How do you grip a sheet whose exposed face mixes greasy and aromatic side chains with hydroxyls and charges? A binder must cover the nonpolar parts while giving any polar group it buries a partner to replace water. That is the problem posed by this surface-adhesin E family protein from an unclassified Sphingopyxis.

The target sequence, possibly one domain of the protein: MNIIGALSASILLAAAGTASEGWRFVDTGSSNDGIVSAYYVDSYSVVRNGDTVRFRTTTIFNRTTADRDWDRSITTREGSCAAKASAILTNDYYNHGKLLEHNTDPGEVRTHSEGSMMHGAMSMVCGDEAYAGPVVADPVASANAEFAKLGG

The starting design, a three-helix minibinder of 72 residues: DDDDDDEKRLNIKAEMDTIMDRIEKNPSDDELDEYKEEVKKIHEEHGEILTSKEMQFLGEIIEVLYFKKAKK

Backbone model:
Amino acid sequence: MNIIGALSASILLAAAGTASEGWRFVDTGSSNDGIVSAYYVDSYSVVRNGDTVRFRTTTIFNRTTADRDWDRSITTREGSCAAKASAILTNDYYNHGKLLEHNTDPGEVRTHSEGSMMHGAMSMVCGDEAYAGPVVADPVASANAEFAKLGG
Amino acid sequence: DDDDDDEKRLNIKAEMDTIMDRIEKNPSDDELDEYKEEVKKIHEEHGEILTSKEMQFLGEIIEVLYFKKAKK
Repeated sequence: MNIIGALSASILLAAAGTASEGWRFVDTGSSNDGIVSAYYVDSYSVVRNGDTVRFRTTTIFNRTTADRDWDRSITTREGSCAAKASAILTNDYYNHGKLLEHNTDPGEVRTHSEGSMMHGAMSMVCGDEAYAGPVVADPVASANAEFAKLGG
Repeated sequence: DDDDDDEKRLNIKAEMDTIMDRIEKNPSDDELDEYKEEVKKIHEEHGEILTSKEMQFLGEIIEVLYFKKAKK
């Protein structure tokens, strides 16, 4: 067994930040206007200190609208695992992979209701619930597959 | 002028807080459609005076409006 091979594998795991993302599907949302969304948490981004958790999420939509010119957000959140409450720290808004806006103004802490998308995401990142599925390499492709299941 | 805009922004923030609280109470599809129209009106009528923080909050509401889970 080659010791050099084991070290090479470790180095590959430490590749650039985007290569180490661990997006996991949470669920989809839909409405009567034909807009559908898919929501993911980055399981590799999770940092926990006591009851405080910091993690990234992404929301992907099937299309833009007249009132929303972006089809994806990537959000950093910080919150309380016991309370299932969080605030947005940053948002990045994209359309077709192009960054439109980076916003760093923190939001207010909000408690997430049981059954909500965000409560489910926090249950997963806090370790109270298993992730719904494996790490996906391309969350946009994953989202499009989910949209096809919904008829959108 | 700056004071007048500050008062308007406080009122708009209170309206956005109310909408967000209502979304968290598991609204019907008809109620969500109403909230979508309210958010659209805020953006159209007041978007030029909103700060970056207020625009971020509006963006959050726009996302959460579509988090009612789809049937599987």

Nothing here is measured in a lab: every structure, and the call on every effect, comes from a prediction model. Each mutant is built from and compared with the best design so far, called the reference.

The first mutant is F57->Y/Y66->R, both in the binder's third helix. F57 rests against target R110, while Y66 lies on target S31, I35 and F61 and hydrogen-bonds to D33. The predicted effect is strongly negative, and no reliable pose emerges. Arginine may be a poor substitute for a ring on that patch, though the replacements are not separated here.

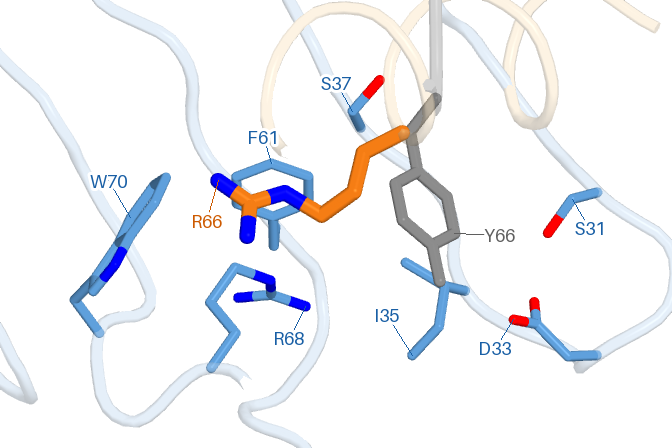
Y66->R laid onto the earlier pose near target S31, D33, I35 and F61, with the old side chain gray, the new one orange and target residues blue. Dashes in these pictures mark polar contacts in a single prediction; the text goes by what most predictions agree on, which may be fewer bonds.

Y66->N/K69->R changes the same tyrosine and a lysine in the binder's tail that forms a salt bridge with target D27. By the model, this mutant is far less likely to bind and cannot be placed with confidence. Arginine keeps the charge, but asparagine probably covers too little of target I35 and F61.

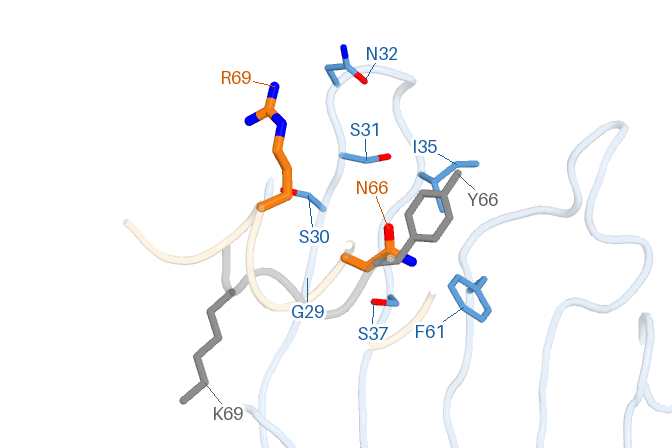
Y66->N/K69->R near target S30, S31, I35 and F61.

In H43->K/F57->Y/I62->V, binder H43 on the second helix has no steady contact, F57 leans on target R110, and I62 on target R68. The predicted effect is positive, making this the reference. Y57 hydrogen-bonds to target R110, V62 still meets R68, and K43 has no steady partner. The added hydroxyl is a plausible contributor, and its success here points toward Y66->R as the earlier problem.

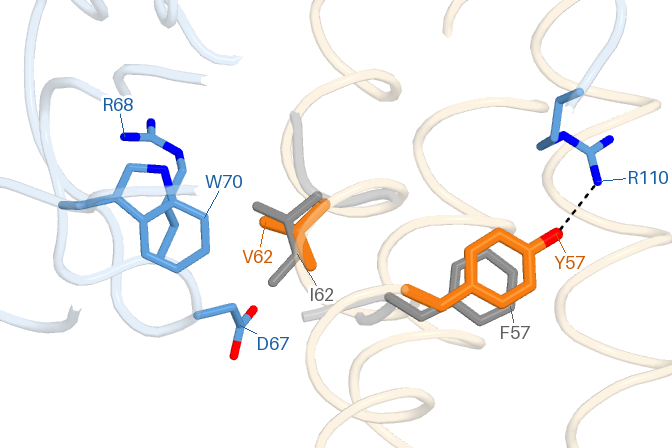
I62->V and F57->Y with target R68, W70 and R110.

E24->D/E63->I alters two acids. E24, on the first helix, bonds to the backbone of target S113. E63, on the third, lies against target F61 and W70 and hydrogen-bonds to W70 and S73. The model finds this mutant more likely to bind, and both replacements are carried forward. D24 bonds to target S113, and I63 packs against Y39, T59 and W70. A nonpolar side chain may suit these aromatic surroundings because it avoids the cost of stripping water from a charge.

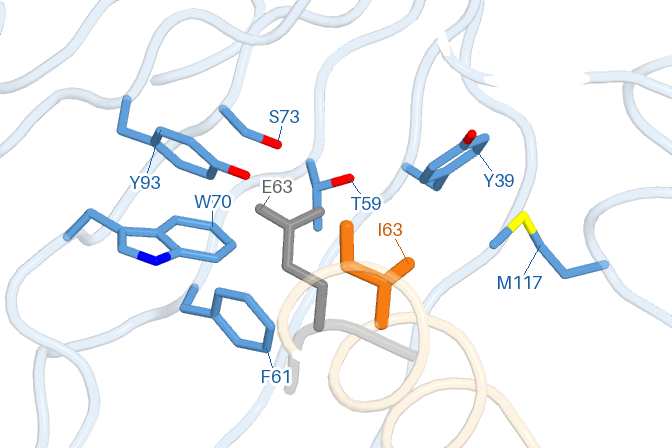
E63->I among target Y39, T59, F61 and W70.

Next is D24->P/F67->L/K69->G. D24 bonds to target S113 and K69 pairs with D27, while F67, ending the third helix, nestles among target residues including G29, S37, Y39, T59 and M117. The predicted effect is large and negative. P24 loses its contact, L67 keeps only target Y39 and M117, and G69 just grazes S30. Lost packing, a lost salt bridge and proline's strain on a helix could all contribute.

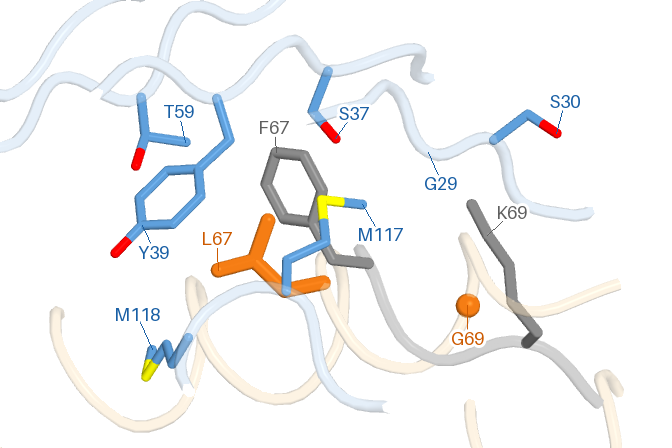
F67->L/K69->G near target S30, Y39, T59 and M117.

K36->I/Y66->D replaces a lysine that hydrogen-bonds to target S31, along with the tyrosine covering I35 and F61. Binding becomes much less likely, by the model, with no dependable pose. Isoleucine cannot make the lysine's bond, and aspartate would put a negative charge near target D33.

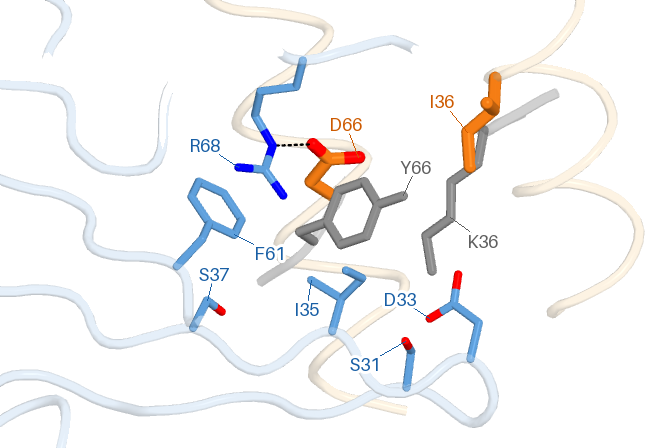
Y66->D and K36->I near target S31, D33, I35 and F61.

T51->W/F67->Y combines a loop residue with no steady contact and the phenylalanine beside target Y39 and M117. The predicted effect is negative. W51 finds no partner. Y67 gains a hydrogen bond to target D27 but no longer packs on G29, S37 or T59, suggesting that the hydroxyl pulls the ring from its seat.

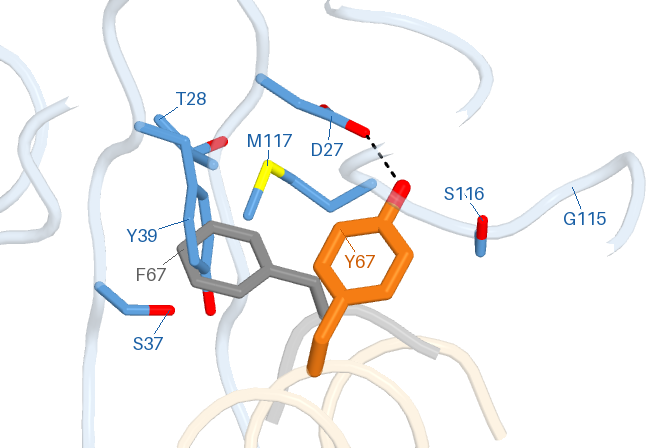
F67->Y with target D27, Y39, S116 and M117.

M20->V/D29->N/K43->Y changes binder residues that only brush target R110, N32 and D67, respectively. The model rates this mutant far less likely to bind and gives it no convincing pose. Such light contacts do not explain the result.

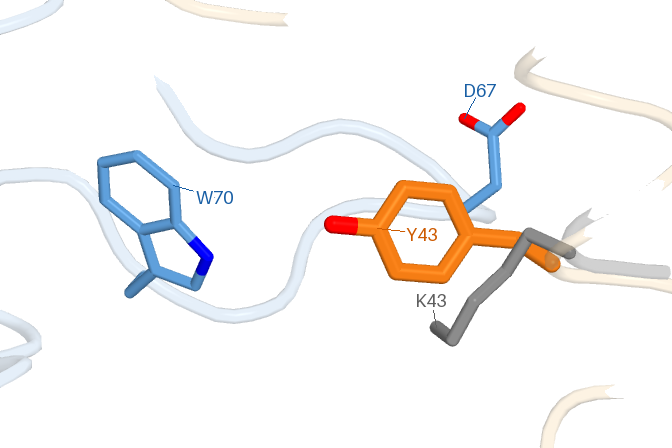
K43->Y beside target D67 and W70.

In K43->P/T51->R/F67->N, the lysine grazes target D67, the threonine has no steady contact, and the phenylalanine sits against target Y39, T59 and M117. Here the predicted effect is negative. P43 still grazes target D67 and R51 stays unengaged. N67 hydrogen-bonds to target S37 and T59, but those bonds may not repay the lost ring, and proline may also disturb the second helix.

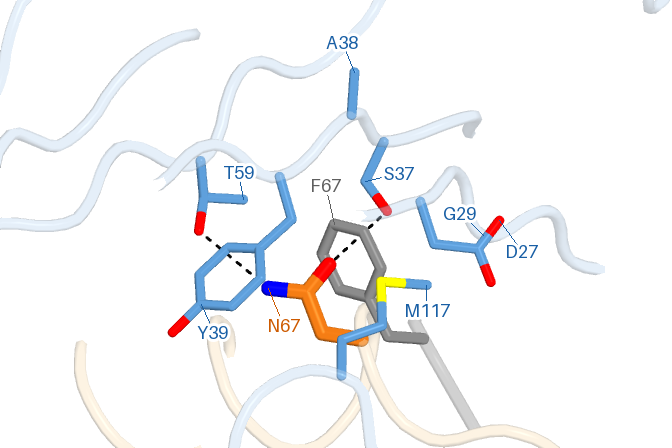
F67->N among target S37, Y39, T59 and M117.

K43->A/K69->R replaces the lysine near target D67 and the one that pairs with D27 and bonds to the T28 backbone. A strongly negative effect is predicted, without a trustworthy pose. Losing positive charge near target D67 or enlarging the tail's side chain might matter, but the contacts do not settle it.

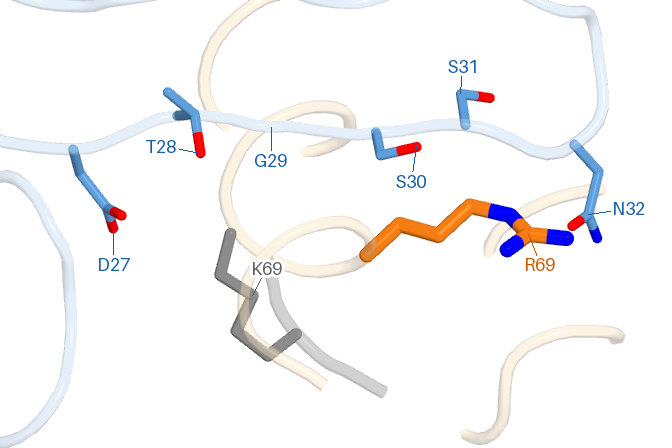
K69->R laid onto the earlier pose near target D27, T28 and S30.

K43->G/S52->R/K69->R changes those lysines plus the serine opening the third helix, which hydrogen-bonds to target N103 and D105. This mutant is far less likely to bind, by the model, and its placement is uncertain. Arginine could crowd the serine's spot, although the other two positions have already given this outcome without it.

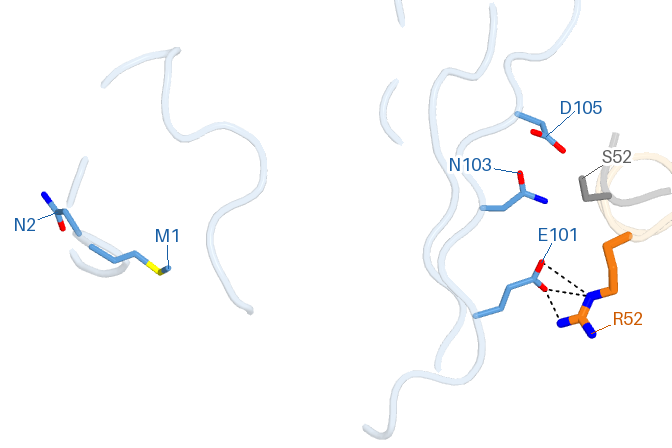
S52->R near target E101, N103 and D105.

F67->E/K69->R pairs the ring beside target Y39 and M117 with the lysine at target D27. The predicted effect is negative. R69 keeps the salt bridge and bonds to the backbone of target G115 and S116, so arginine can fit here. E67 retains only target Y39 and M117, making the lost ring a likely cost.

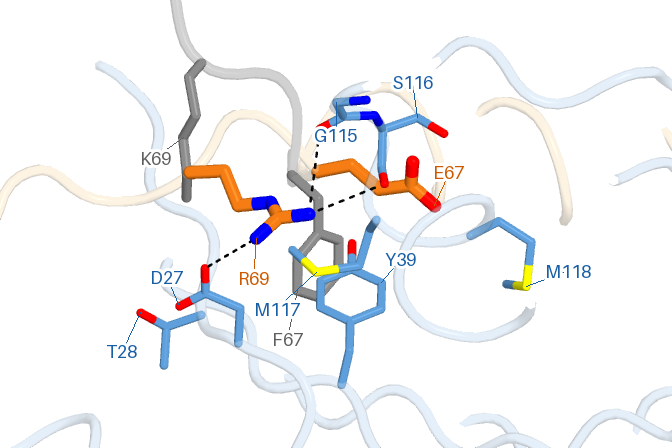
F67->E/K69->R with target D27, Y39, G115 and M117.

T51->D/E60->Q/F67->D changes the unengaged loop threonine, the same ring, and a glutamate that forms salt bridges with target R77 and R110. The model makes binding far less likely. The pose shifts, D51 has no steady contact, Q60 keeps only its packing on target I88, and D67 of the binder bonds to target Y39. Giving up both charge pairing and aromatic packing probably explains the drop.

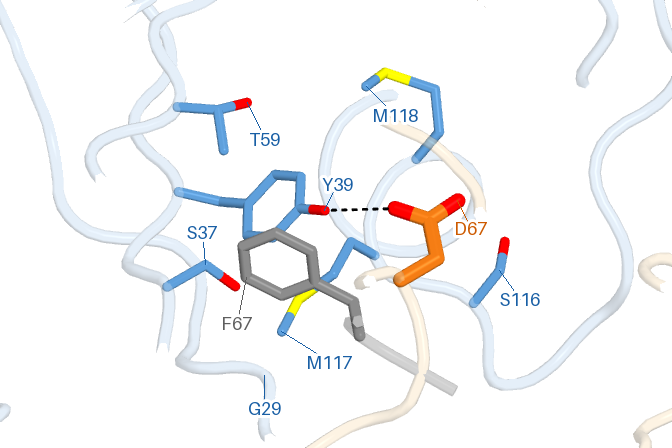
F67->D near target S37, Y39, T59 and M117.

In D6->K/D29->Q, D6 has no steady target contact and D29, early in the second helix, barely reaches target N32. The predicted effect is positive, and this mutant becomes the reference. Q29 now packs against target N32, while K6 remains unengaged. The longer reach may help, as may reducing the binder's negative charge against an acidic target.

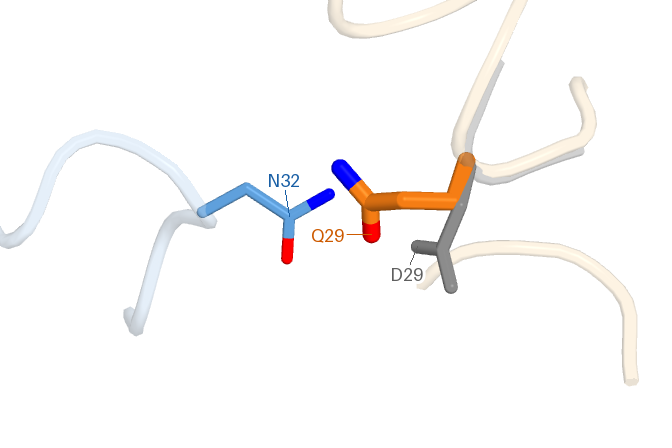
D29->Q beside target N32.

S52->R/I63->H replaces the serine bonded to target N103 and D105 and the isoleucine against Y39, T59 and W70. The effect is predicted to be strongly negative, leaving no credible pose. Either crowding at position 52 or a polar ring at 63 could be responsible.

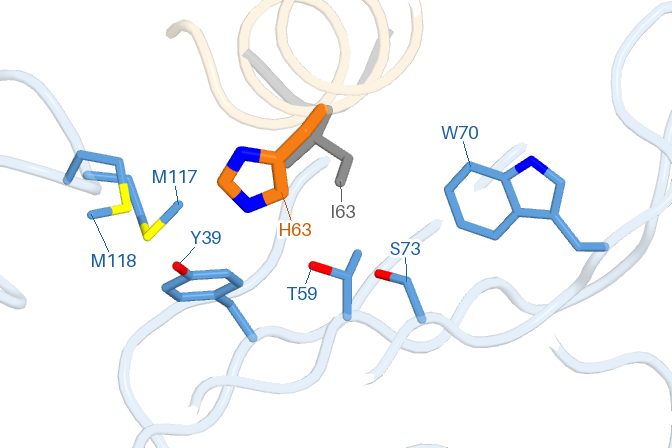
I63->H among target Y39, T59, W70 and S73.

In I12->V/G59->S/Y66->R, I12 has no steady contact, G59 skims target W70, and Y66 covers target S31, I35 and F61. By the model, the mutant is much less likely to bind, and no firm pose is found. Losing the tyrosine is again the leading suspect, though serine might also crowd target W70.

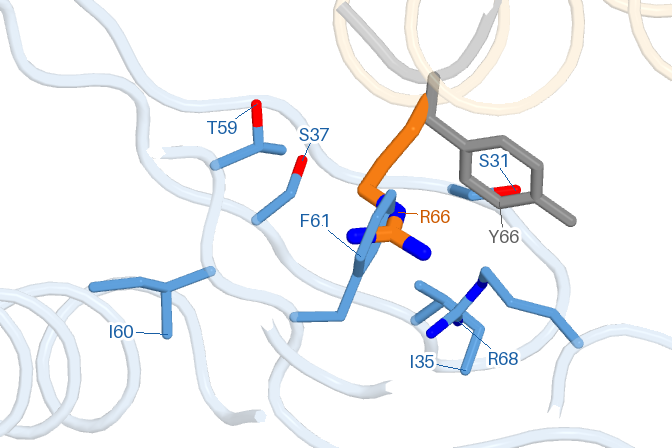
Y66->R laid onto the earlier pose near target S31, I35, F61 and R68.

The best design carries D6->K/E24->D/D29->Q/H43->K/F57->Y/I62->V/E63->I. By the model, it is far more likely to bind than the start, and its interface is confidently predicted.

Its sequence: DDDDDKEKRLNIKAEMDTIMDRIDKNPSQDELDEYKEEVKKIKEEHGEILTSKEMQYLGEIVIVLYFKKAKK

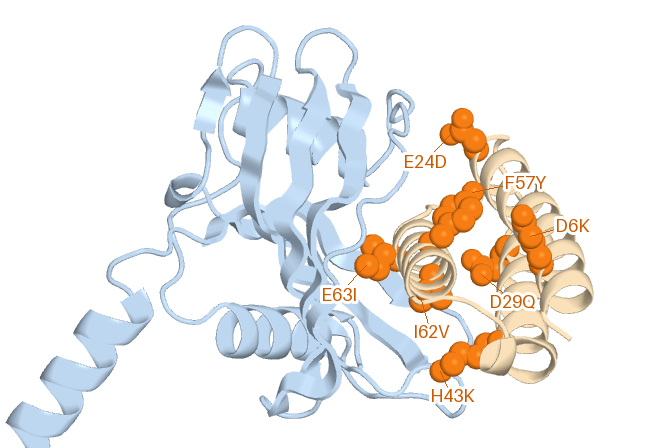
The whole final complex, with the target pale blue, the binder pale orange and side chains that differ from the start as orange spheres.

The predictions favor a nonpolar core supplied by the binder's third helix: isoleucine at 63 against target Y39, T59 and W70, tyrosine at 66 over I35 and F61, and phenylalanine at 67 between the G29 stretch, Y39 and M117. Around it they favor matched polar partners: binder E60 for target R77 and R110, Y57 for R110, a small S52 for N103 and D105, K69 for D27, and Q29 against N32.

They argue against trading either ring at 66 or 67 for a smaller or charged side chain, and even against adding a hydroxyl at 67. Mutants with arginine at 52, or without lysine at 43 or 69, also fare worse. Since every mutant combines replacements, these preferences are inferences, best supported at 66 and 67, where varied substitutes all accompany a predicted loss.